Designing a minibinder against bacterial metallothionein

This site on bacterial metallothionein, a small, cysteine-rich metal-binding protein, poses a mixed chemical problem. Its loops and short strands present aromatic rings, charged side chains and exposed backbone close together. A binder has to cover the greasy parts while giving any polar group it buries a substitute for water.

Target sequence: MVDIVLESTIKCPSCGHQKTETMPTDSCQYFYECESCHVLLKPKHGDCCVFCSYATVPCPPIQQGSGCCAPGP

Starting minibinder, 92 residues: SNMIYQVLNILEEAKRSGKVKFFSPSQLEELKEILERMYKRLIKKSEKLAAKEILRILREIRKDLEQYPGADDAIELFDRMIDILERFLANN

Computed backbone of the complex, before any changes:
């Protein structure tokens, strides 16, 4: 069993607010709203998910080596 | 004024039908929930402000989608939502 970290601390690039979130285990979260300044975050171009772009721990599919589940057919 | 419910229904139909493949159902639900929260918060100040902010967000996402191969279905989805907001703002 691969050790998966489910908690990741996301830092809003707009206002600096930090929040520790529990990440979904089998999907990539693409849209995220900062609870402080209410900006909608999406991954930086080329990144898999908002956690990969802005947080301390990447999303579970990346941790598992399953590859990026970024949007696409 | 039911503009937001038209927008949210477009996302819900896309999620349930599976006809938009670029985003997963969970990603479409993420966006639907965020837009609903933003609308509920901003409508307290004005519906025009809510529509303007949601339109700005949808346009930003639509522009980013142009950089992805295979995004035509998602671009069409966003164009439908953008059209609703643009018509609302033109008439209000």
């Amino acid at each position: 069993m691969v050790d998966i970290v489910l908690e990741s601390t996301i830092k809003c690039p707009s206002c600096g607010h930090q929040k520790t979130e529990t990440m979904p285990t089998d999907s990539c979260q693409y849209f995220y709203e900062c609870e402080s300044c209410h900006v909608l975050l999406k991954p930086k171009h080329g990144d898999c998910c908002v956690f990969c772009s802005y947080a301390t721990v990447p999303c579970p599919p990346i941790q598992q080596g399953s590859g990026c589940c970024a949007p696409g057919p | 004024s039911n503009m937001i419910y038209q927008v949210l229904n477009i996302l819900e139909e896309a999620k349930r039908s599976g006809k938009v493949k670029f985003f997963s159902p969970s990603q479409l639900e993420e966006l639907k929930e965020i837009l609903e929260r933003m609308y509920k918060r901003l409508i307290k100040k004005s519906e025009k402000l809510a529509a303007k902010e949601i339109l700005r967000i949808l346009r930003e996402i639509r522009k980013d989608l142009e950089q992805y191969p295979g995004a035509d279905d998602a671009i069409e989805l966003f164009d439908r939502m953008i059209d609703i907001l643009e018509r609302f703002l033109a008439n209000n």

All structures and binding effects described here are computed, and none has been measured.

In the starting model, the binder meets the target with helices 2 and 3 and neighbouring loops. Each mutant is built from and compared with the parent, meaning the best design so far. Swaps are always in the binder, and target residues are labelled as such.

1. Q: In what direction, if any, would R41→F move predicted binding? A: Sharply downward. R41, in helix 2, rests against target H38, whereas the phenylalanine finds no lasting partner. Further along the helix, binder E30 also loses its contact with target Q29 and its hydrogen bonds to the backbone of target Y30 and F31. A flexible, positive side chain may suit this spot near target E33 better than a rigid, neutral ring. The starting design remains the parent.

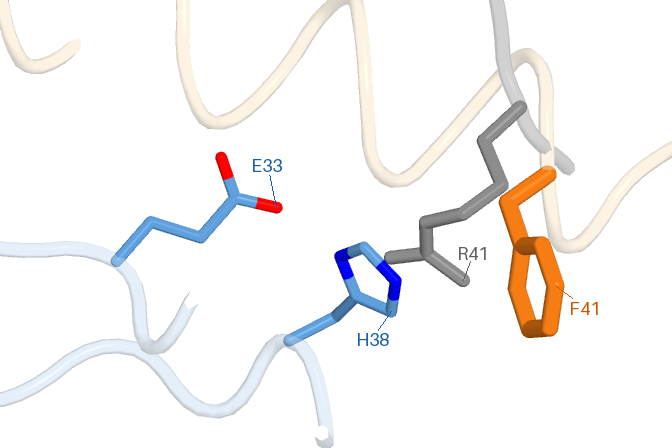
R41→F beside target E33 and H38, with the old side chain in gray, the new one in orange and target residues in blue. These views use one predicted model apiece and draw its polar contacts as dashes; the text goes by what most predictions agree on, which may be fewer bonds.

2. Q: Do F23→M, R41→N and E60→Y together make the binder stick better in the model? A: No, predicted binding is far worse. In the parent, loop residue F23 nestles against target Y30, F31 and P71, R41 touches target H38, and E60 in helix 3 forms a salt bridge with target K42. The mutant cannot be placed reliably on the target, so its contacts are unknown and no single swap can be blamed. None is kept.

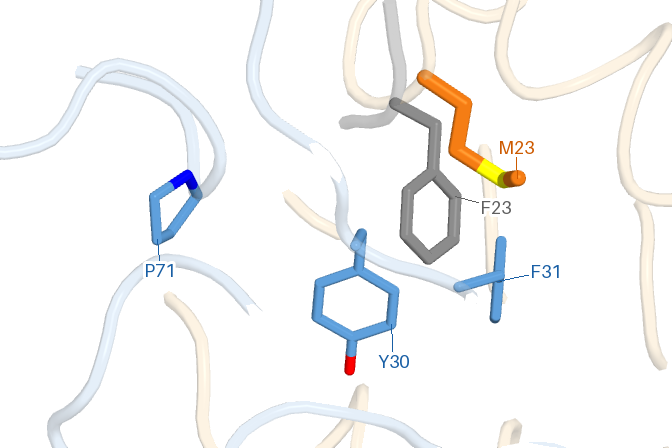
F23→M with target Y30, F31 and P71.

3. Q: Is F23→I alone a predicted gain, a loss or neutral for binding? A: A large loss. The phenylalanine lies against target Y30, F31 and P71, and with isoleucine no dependable bound arrangement emerges. Isoleucine, like the methionine in mutant 2, is hydrophobic but has no flat face, which suggests that this cluster of target rings favors an aromatic partner. F23 stays.

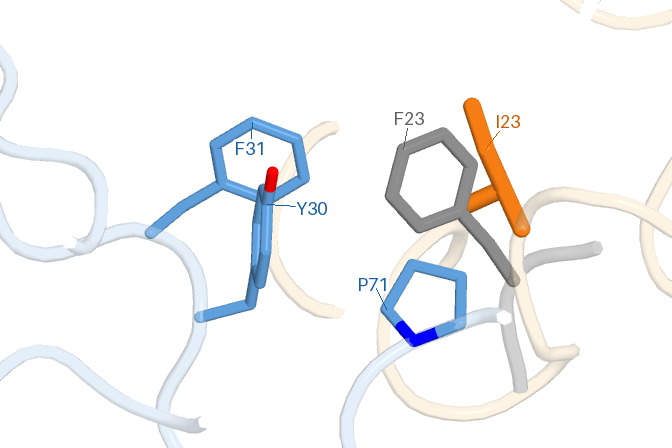
F23→I with target Y30, F31 and P71.

4. Q: Which way, if at all, is L31→Y expected to shift binding? A: Far downward. Binder L31, in helix 2, presses against target F31, while the tyrosine mutant has no trustworthy docked structure. A plausible reading is that the space beside the target ring cannot take a larger side chain with a polar tip. The parent keeps L31.

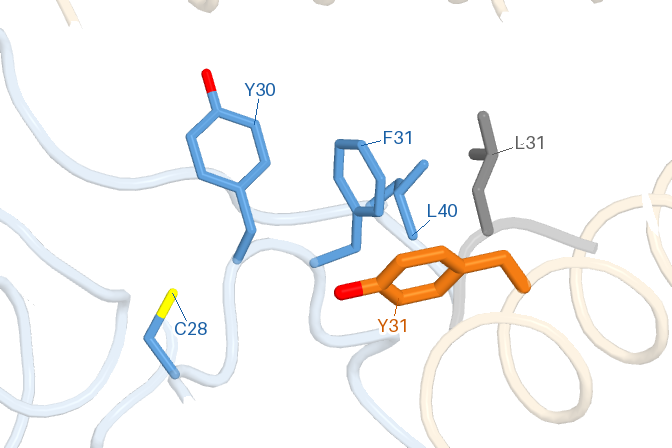
L31→Y among target C28, Y30, F31 and L40.

5. Q: Does Q27→H give the binder a better predicted grip? A: Yes, modelled binding improves. Q27, in helix 2, hydrogen-bonds to the backbone of target C28 and leans on target Y30. Histidine does both and also reaches target P71, so its advantage may be a ring that adds packing while still offering a hydrogen bond. The gain comes even though binder E60 loses its salt bridge to target K42. This mutant becomes the parent.

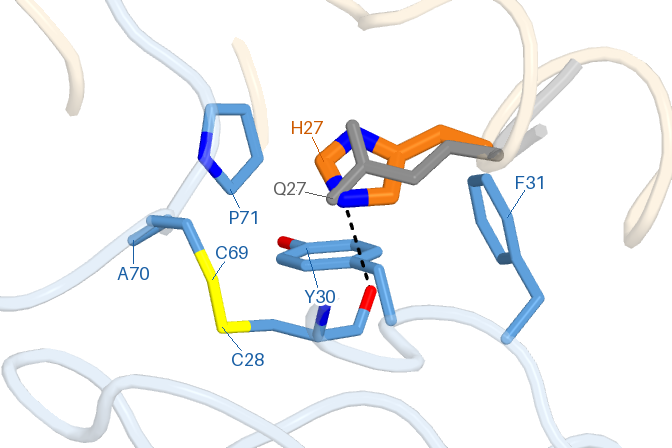
Q27→H with target C28, Y30, F31 and the stretch from C69 to P71.

6. Q: How should the computed binding effect of I61→T be labelled: gain, loss or neutral? A: Neutral. I61, in helix 3, touches target F31, L40 and K42. Threonine gives up target L40, keeps the others and adds a hydrogen bond to target K42. Nearby, binder I57 picks up target L40 and binder Y68 hydrogen-bonds to target Y30, while binder D64 stops packing against target K42. These changes may roughly cancel. The parent retains I61.

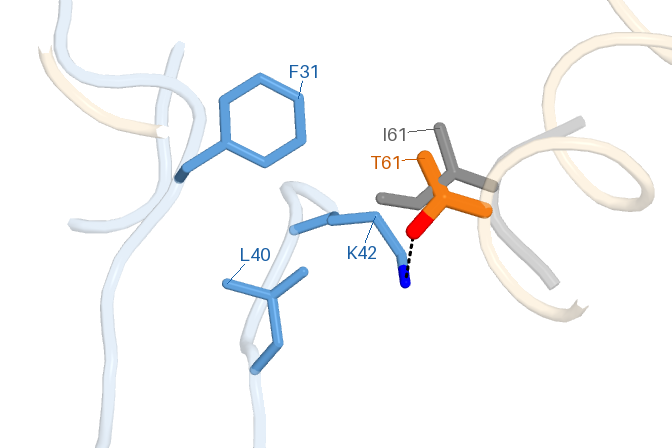
I61→T with target F31, L40 and K42.

7. Q: In what direction, if any, does P69→E move modelled binding? A: In neither; it stays about level. This position, in the loop after helix 3, only grazes target P73 as either proline or glutamate. With so little contact, the added charge and backbone freedom probably have little to act on. The parent is unchanged.

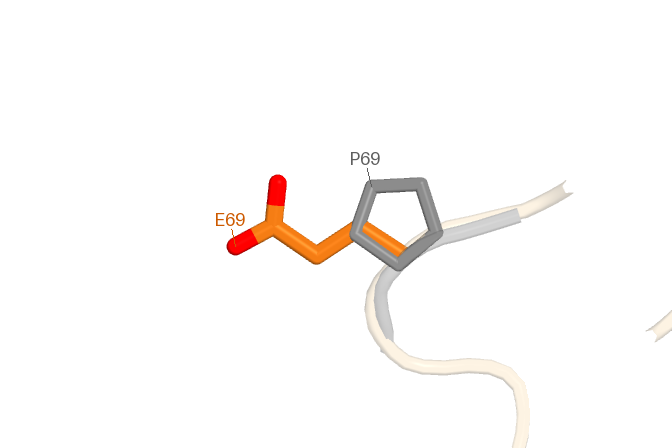
P69→E, with no target residue near enough to draw.

8. Q: Is the binder predicted to hold on better with L31→I? A: No, it is predicted to bind far worse. Both isomers touch target F31, but the neighbours rearrange. Binder F23 and H27 lose target Y30, and the H27 hydrogen bond moves from the backbone of target C28 to that of target C69. New contacts from binder I57 to target L40 and from binder E60 to target K42 do not make up for this. Branching closer to the backbone may change how helix 2 sits. Taken with the tyrosine result, this suggests that leucine's particular shape matters, and L31 stays.

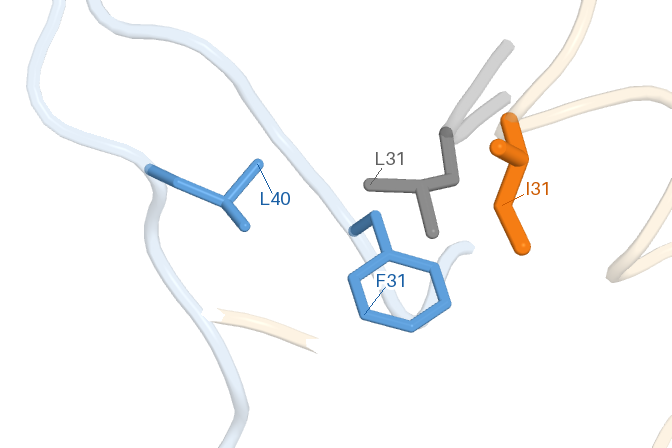
L31→I with target F31 and L40.

9. Q: Does K52→E count as a gain, a loss or neutral in predicted binding? A: Neutral. Neither lysine nor glutamate at this helix 3 position keeps up any contact with the target, which probably explains why reversing the charge matters so little. Binder E60 regains its salt bridge to target K42 without evident benefit. The swap is not carried forward.

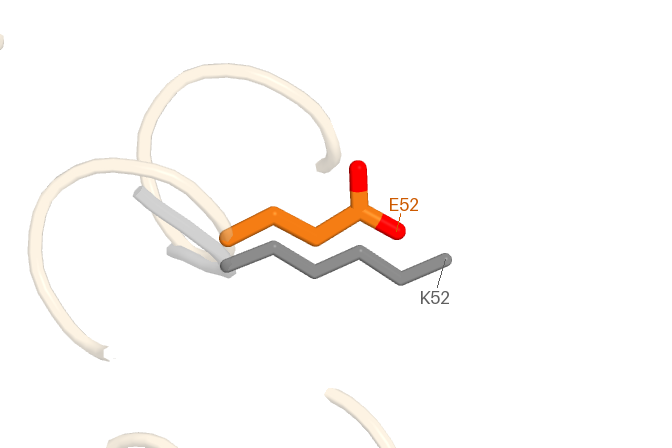
K52→E, with no target residue close enough to appear.

10. Q: Where do K21→R, F22→L and R37→L together take predicted binding? A: Steeply downward. Loop residue F22 lies along target P71, G72 and P73 and makes a backbone-to-backbone hydrogen bond with target G72. Leucine keeps only a packing contact with that glycine. In helix 2, R37→L trades a salt bridge with target E33 for a faint touch, and K21→R loses a glancing contact with target G72. Elsewhere, binder Y68 gains target P73 and binder D64 loses its packing against target K42. The loosened loop and the missing charge pair are both plausible causes, but they cannot be separated here. All three swaps are dropped.

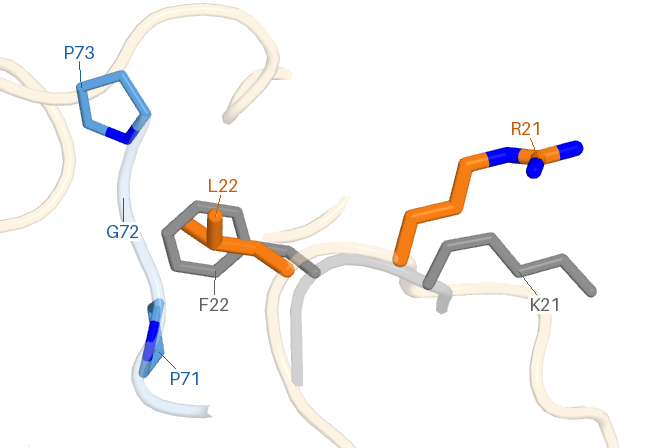
F22→L and K21→R with target P71, G72 and P73.

11. Q: Does R41→F improve predicted binding when the parent carries H27? A: No, it makes predicted binding worse. In this parent, R41 touches target H38 and also forms a salt bridge with target E33. Phenylalanine keeps the histidine contact but cannot pair with the acid, and added packing of binder M38 and I57 against target L40 does not compensate. The ring fares worse in both parents, though only this one shows the bridge, so the preference may be for positive charge in the area more than for one fixed bond. R41 stays.

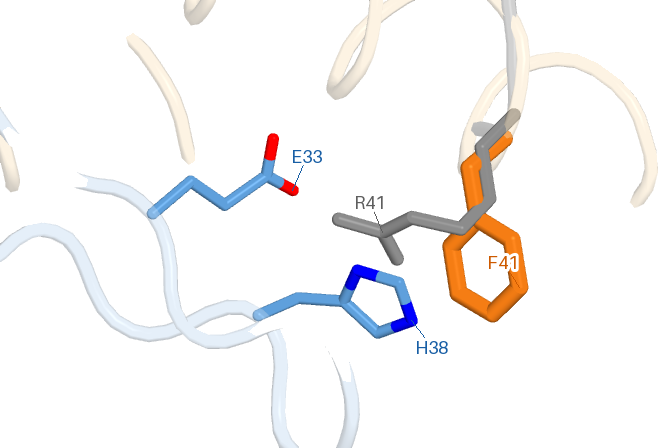
R41→F with target E33 and H38.

12. Q: Gain, loss or neutral: what is predicted for L31→W, I34→M and R41→A together? A: A large loss. All three sit in helix 2. In the parent, L31 meets target F31, I34 spans target F31, Y32, E33 and L40, and R41 engages target E33 and H38. The mutant yields no credible complex. Crowding by tryptophan would fit the other results at position 31, but either accompanying swap could also contribute. The parent stands.

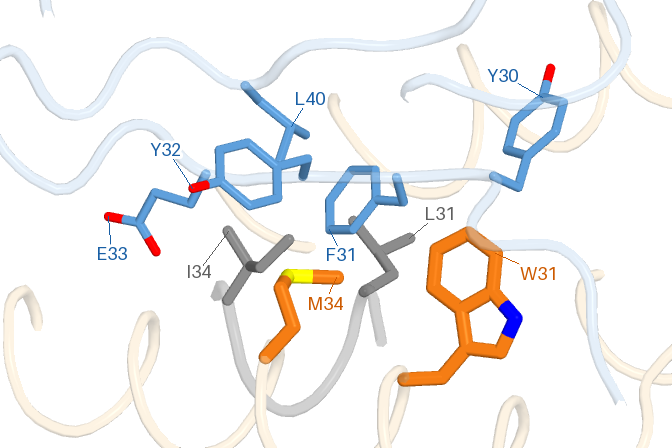
I34→M and L31→W with target Y30, F31, Y32, E33 and L40.

13. Q: Would E30→F, I34→N and R37→L be expected to tighten binding? A: No, computed binding is far worse. The mutant's position on the target is uncertain, so only the parent's helix 2 contacts offer clues. Phenylalanine cannot reproduce the hydrogen bonds from E30 to the backbone of target Y30 and F31. Asparagine puts a polar group where I34 covers target F31 and L40, and leucine removes the charge that pairs with target E33. Any of these could hurt, and none is kept.

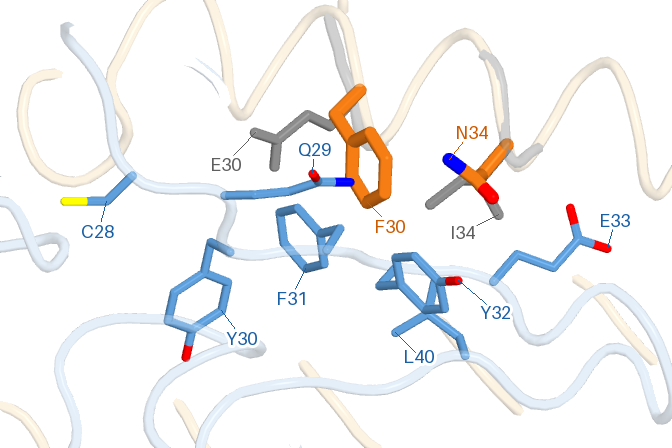
E30→F and I34→N, overlaid on the parent's pose, with target C28 through E33 and L40.

14. Q: In what direction, if any, do E13→D, E30→Q and P69→E move predicted binding? A: Upward. In helix 2, Q30 keeps the glutamate's contacts with target Q29, Y30 and F31 and adds a hydrogen bond to the backbone of target C28, which binder H27 gives up. Binder Y68 also gains a hydrogen bond to target Y30. Position 13, in helix 1, has no stable target contact before or after, and position 69 still just brushes target P73. An amide can donate hydrogen bonds as well as accept them, which may suit exposed backbone better than a carboxylate does. However, E30→Q is not tested alone, so the credit belongs to the set. All three swaps enter the new parent.

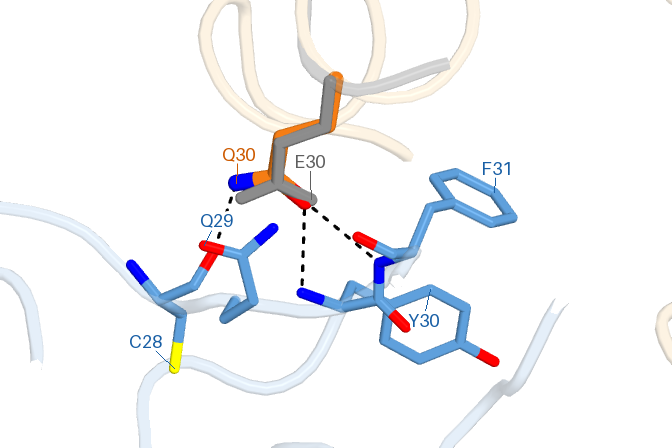
E30→Q with target C28, Q29, Y30 and F31.

15. Q: Which label fits the predicted effect of K40→E, D64→E and Q67→A: gain, loss or neutral? A: Neutral. Position 40, in helix 2, has no persistent target contact with either charge. In helix 3, E64 still rests against target K42 but lacks the salt bridge that D64 makes, and position 67 only skims target H45 as glutamine or alanine. These polar side chains seem to contribute little, although opposing effects could be hidden. The parent is unchanged.

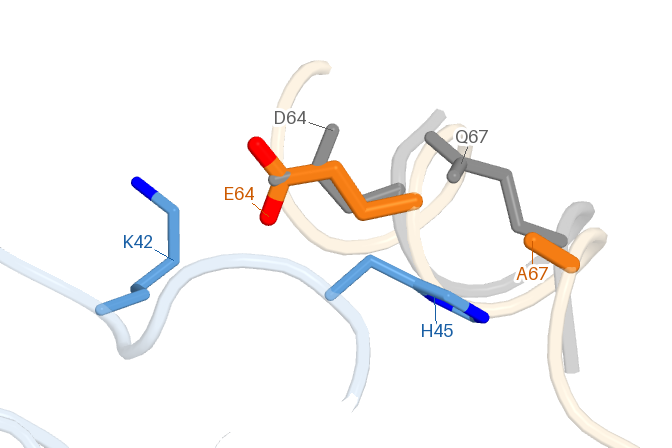
D64→E and Q67→A with target K42 and H45.

16. Q: Does D64→E by itself make the binder stick better in the model? A: No, predicted binding stays roughly where it is. The longer acid again touches target K42 without forming the salt bridge, and binder Y68 loses its hydrogen bond to target Y30. Neither bond appears essential, perhaps because water competes well for these groups. D64 stays.

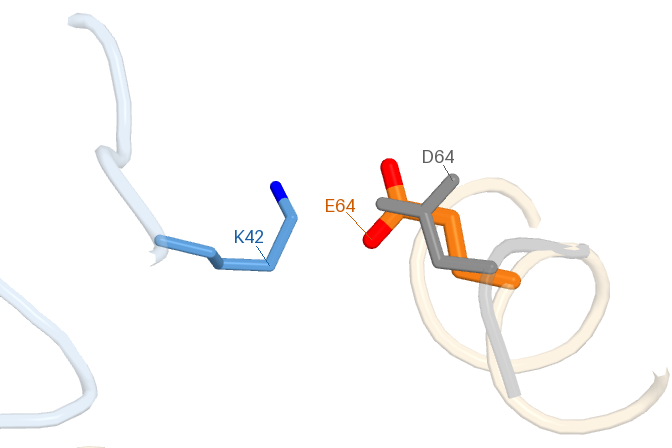
D64→E with target K42.

The best design overall is mutant 14, which carries E13→D, Q27→H, E30→Q and P69→E relative to the start. It is predicted to bind better than the starting design, and its interface is modelled with confidence.

Final sequence: SNMIYQVLNILEDAKRSGKVKFFSPSHLEQLKEILERMYKRLIKKSEKLAAKEILRILREIRKDLEQYEGADDAIELFDRMIDILERFLANN

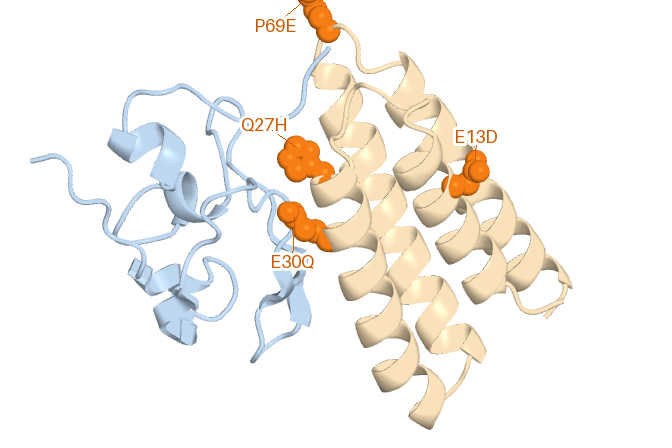
The whole final complex, with the target in pale blue, the binder in pale orange and the side chains that differ from the start as orange spheres.

The predictions favor a binder that fits closely around target Y30, F31 and P71. That means an aromatic ring at binder position 23 and leucine at 31. They also support keeping F22 along target P71 to P73 and the hydrophobic I34 across target F31 and L40, although those positions are changed only in combinations.

Beside this core, the predictions favor side chains that can both pack and hydrogen-bond to the target: histidine at 27 and, with less certainty, glutamine at 30 facing the exposed backbone. Near target E33 and H38, they favor arginine at 41 and probably at 37. The swaps tried at 40, 52, 61, 64, 67 and 69 make little predicted difference, and salt bridges to target K42 appear dispensable.

The changes to avoid, on these predictions, are removing the ring at 23, adding bulk or shifting the branch at 31, and replacing the positive charge near target E33 with a greasy side chain. At the centre of this interface, even a swap between two hydrophobic isomers can sharply weaken modelled binding.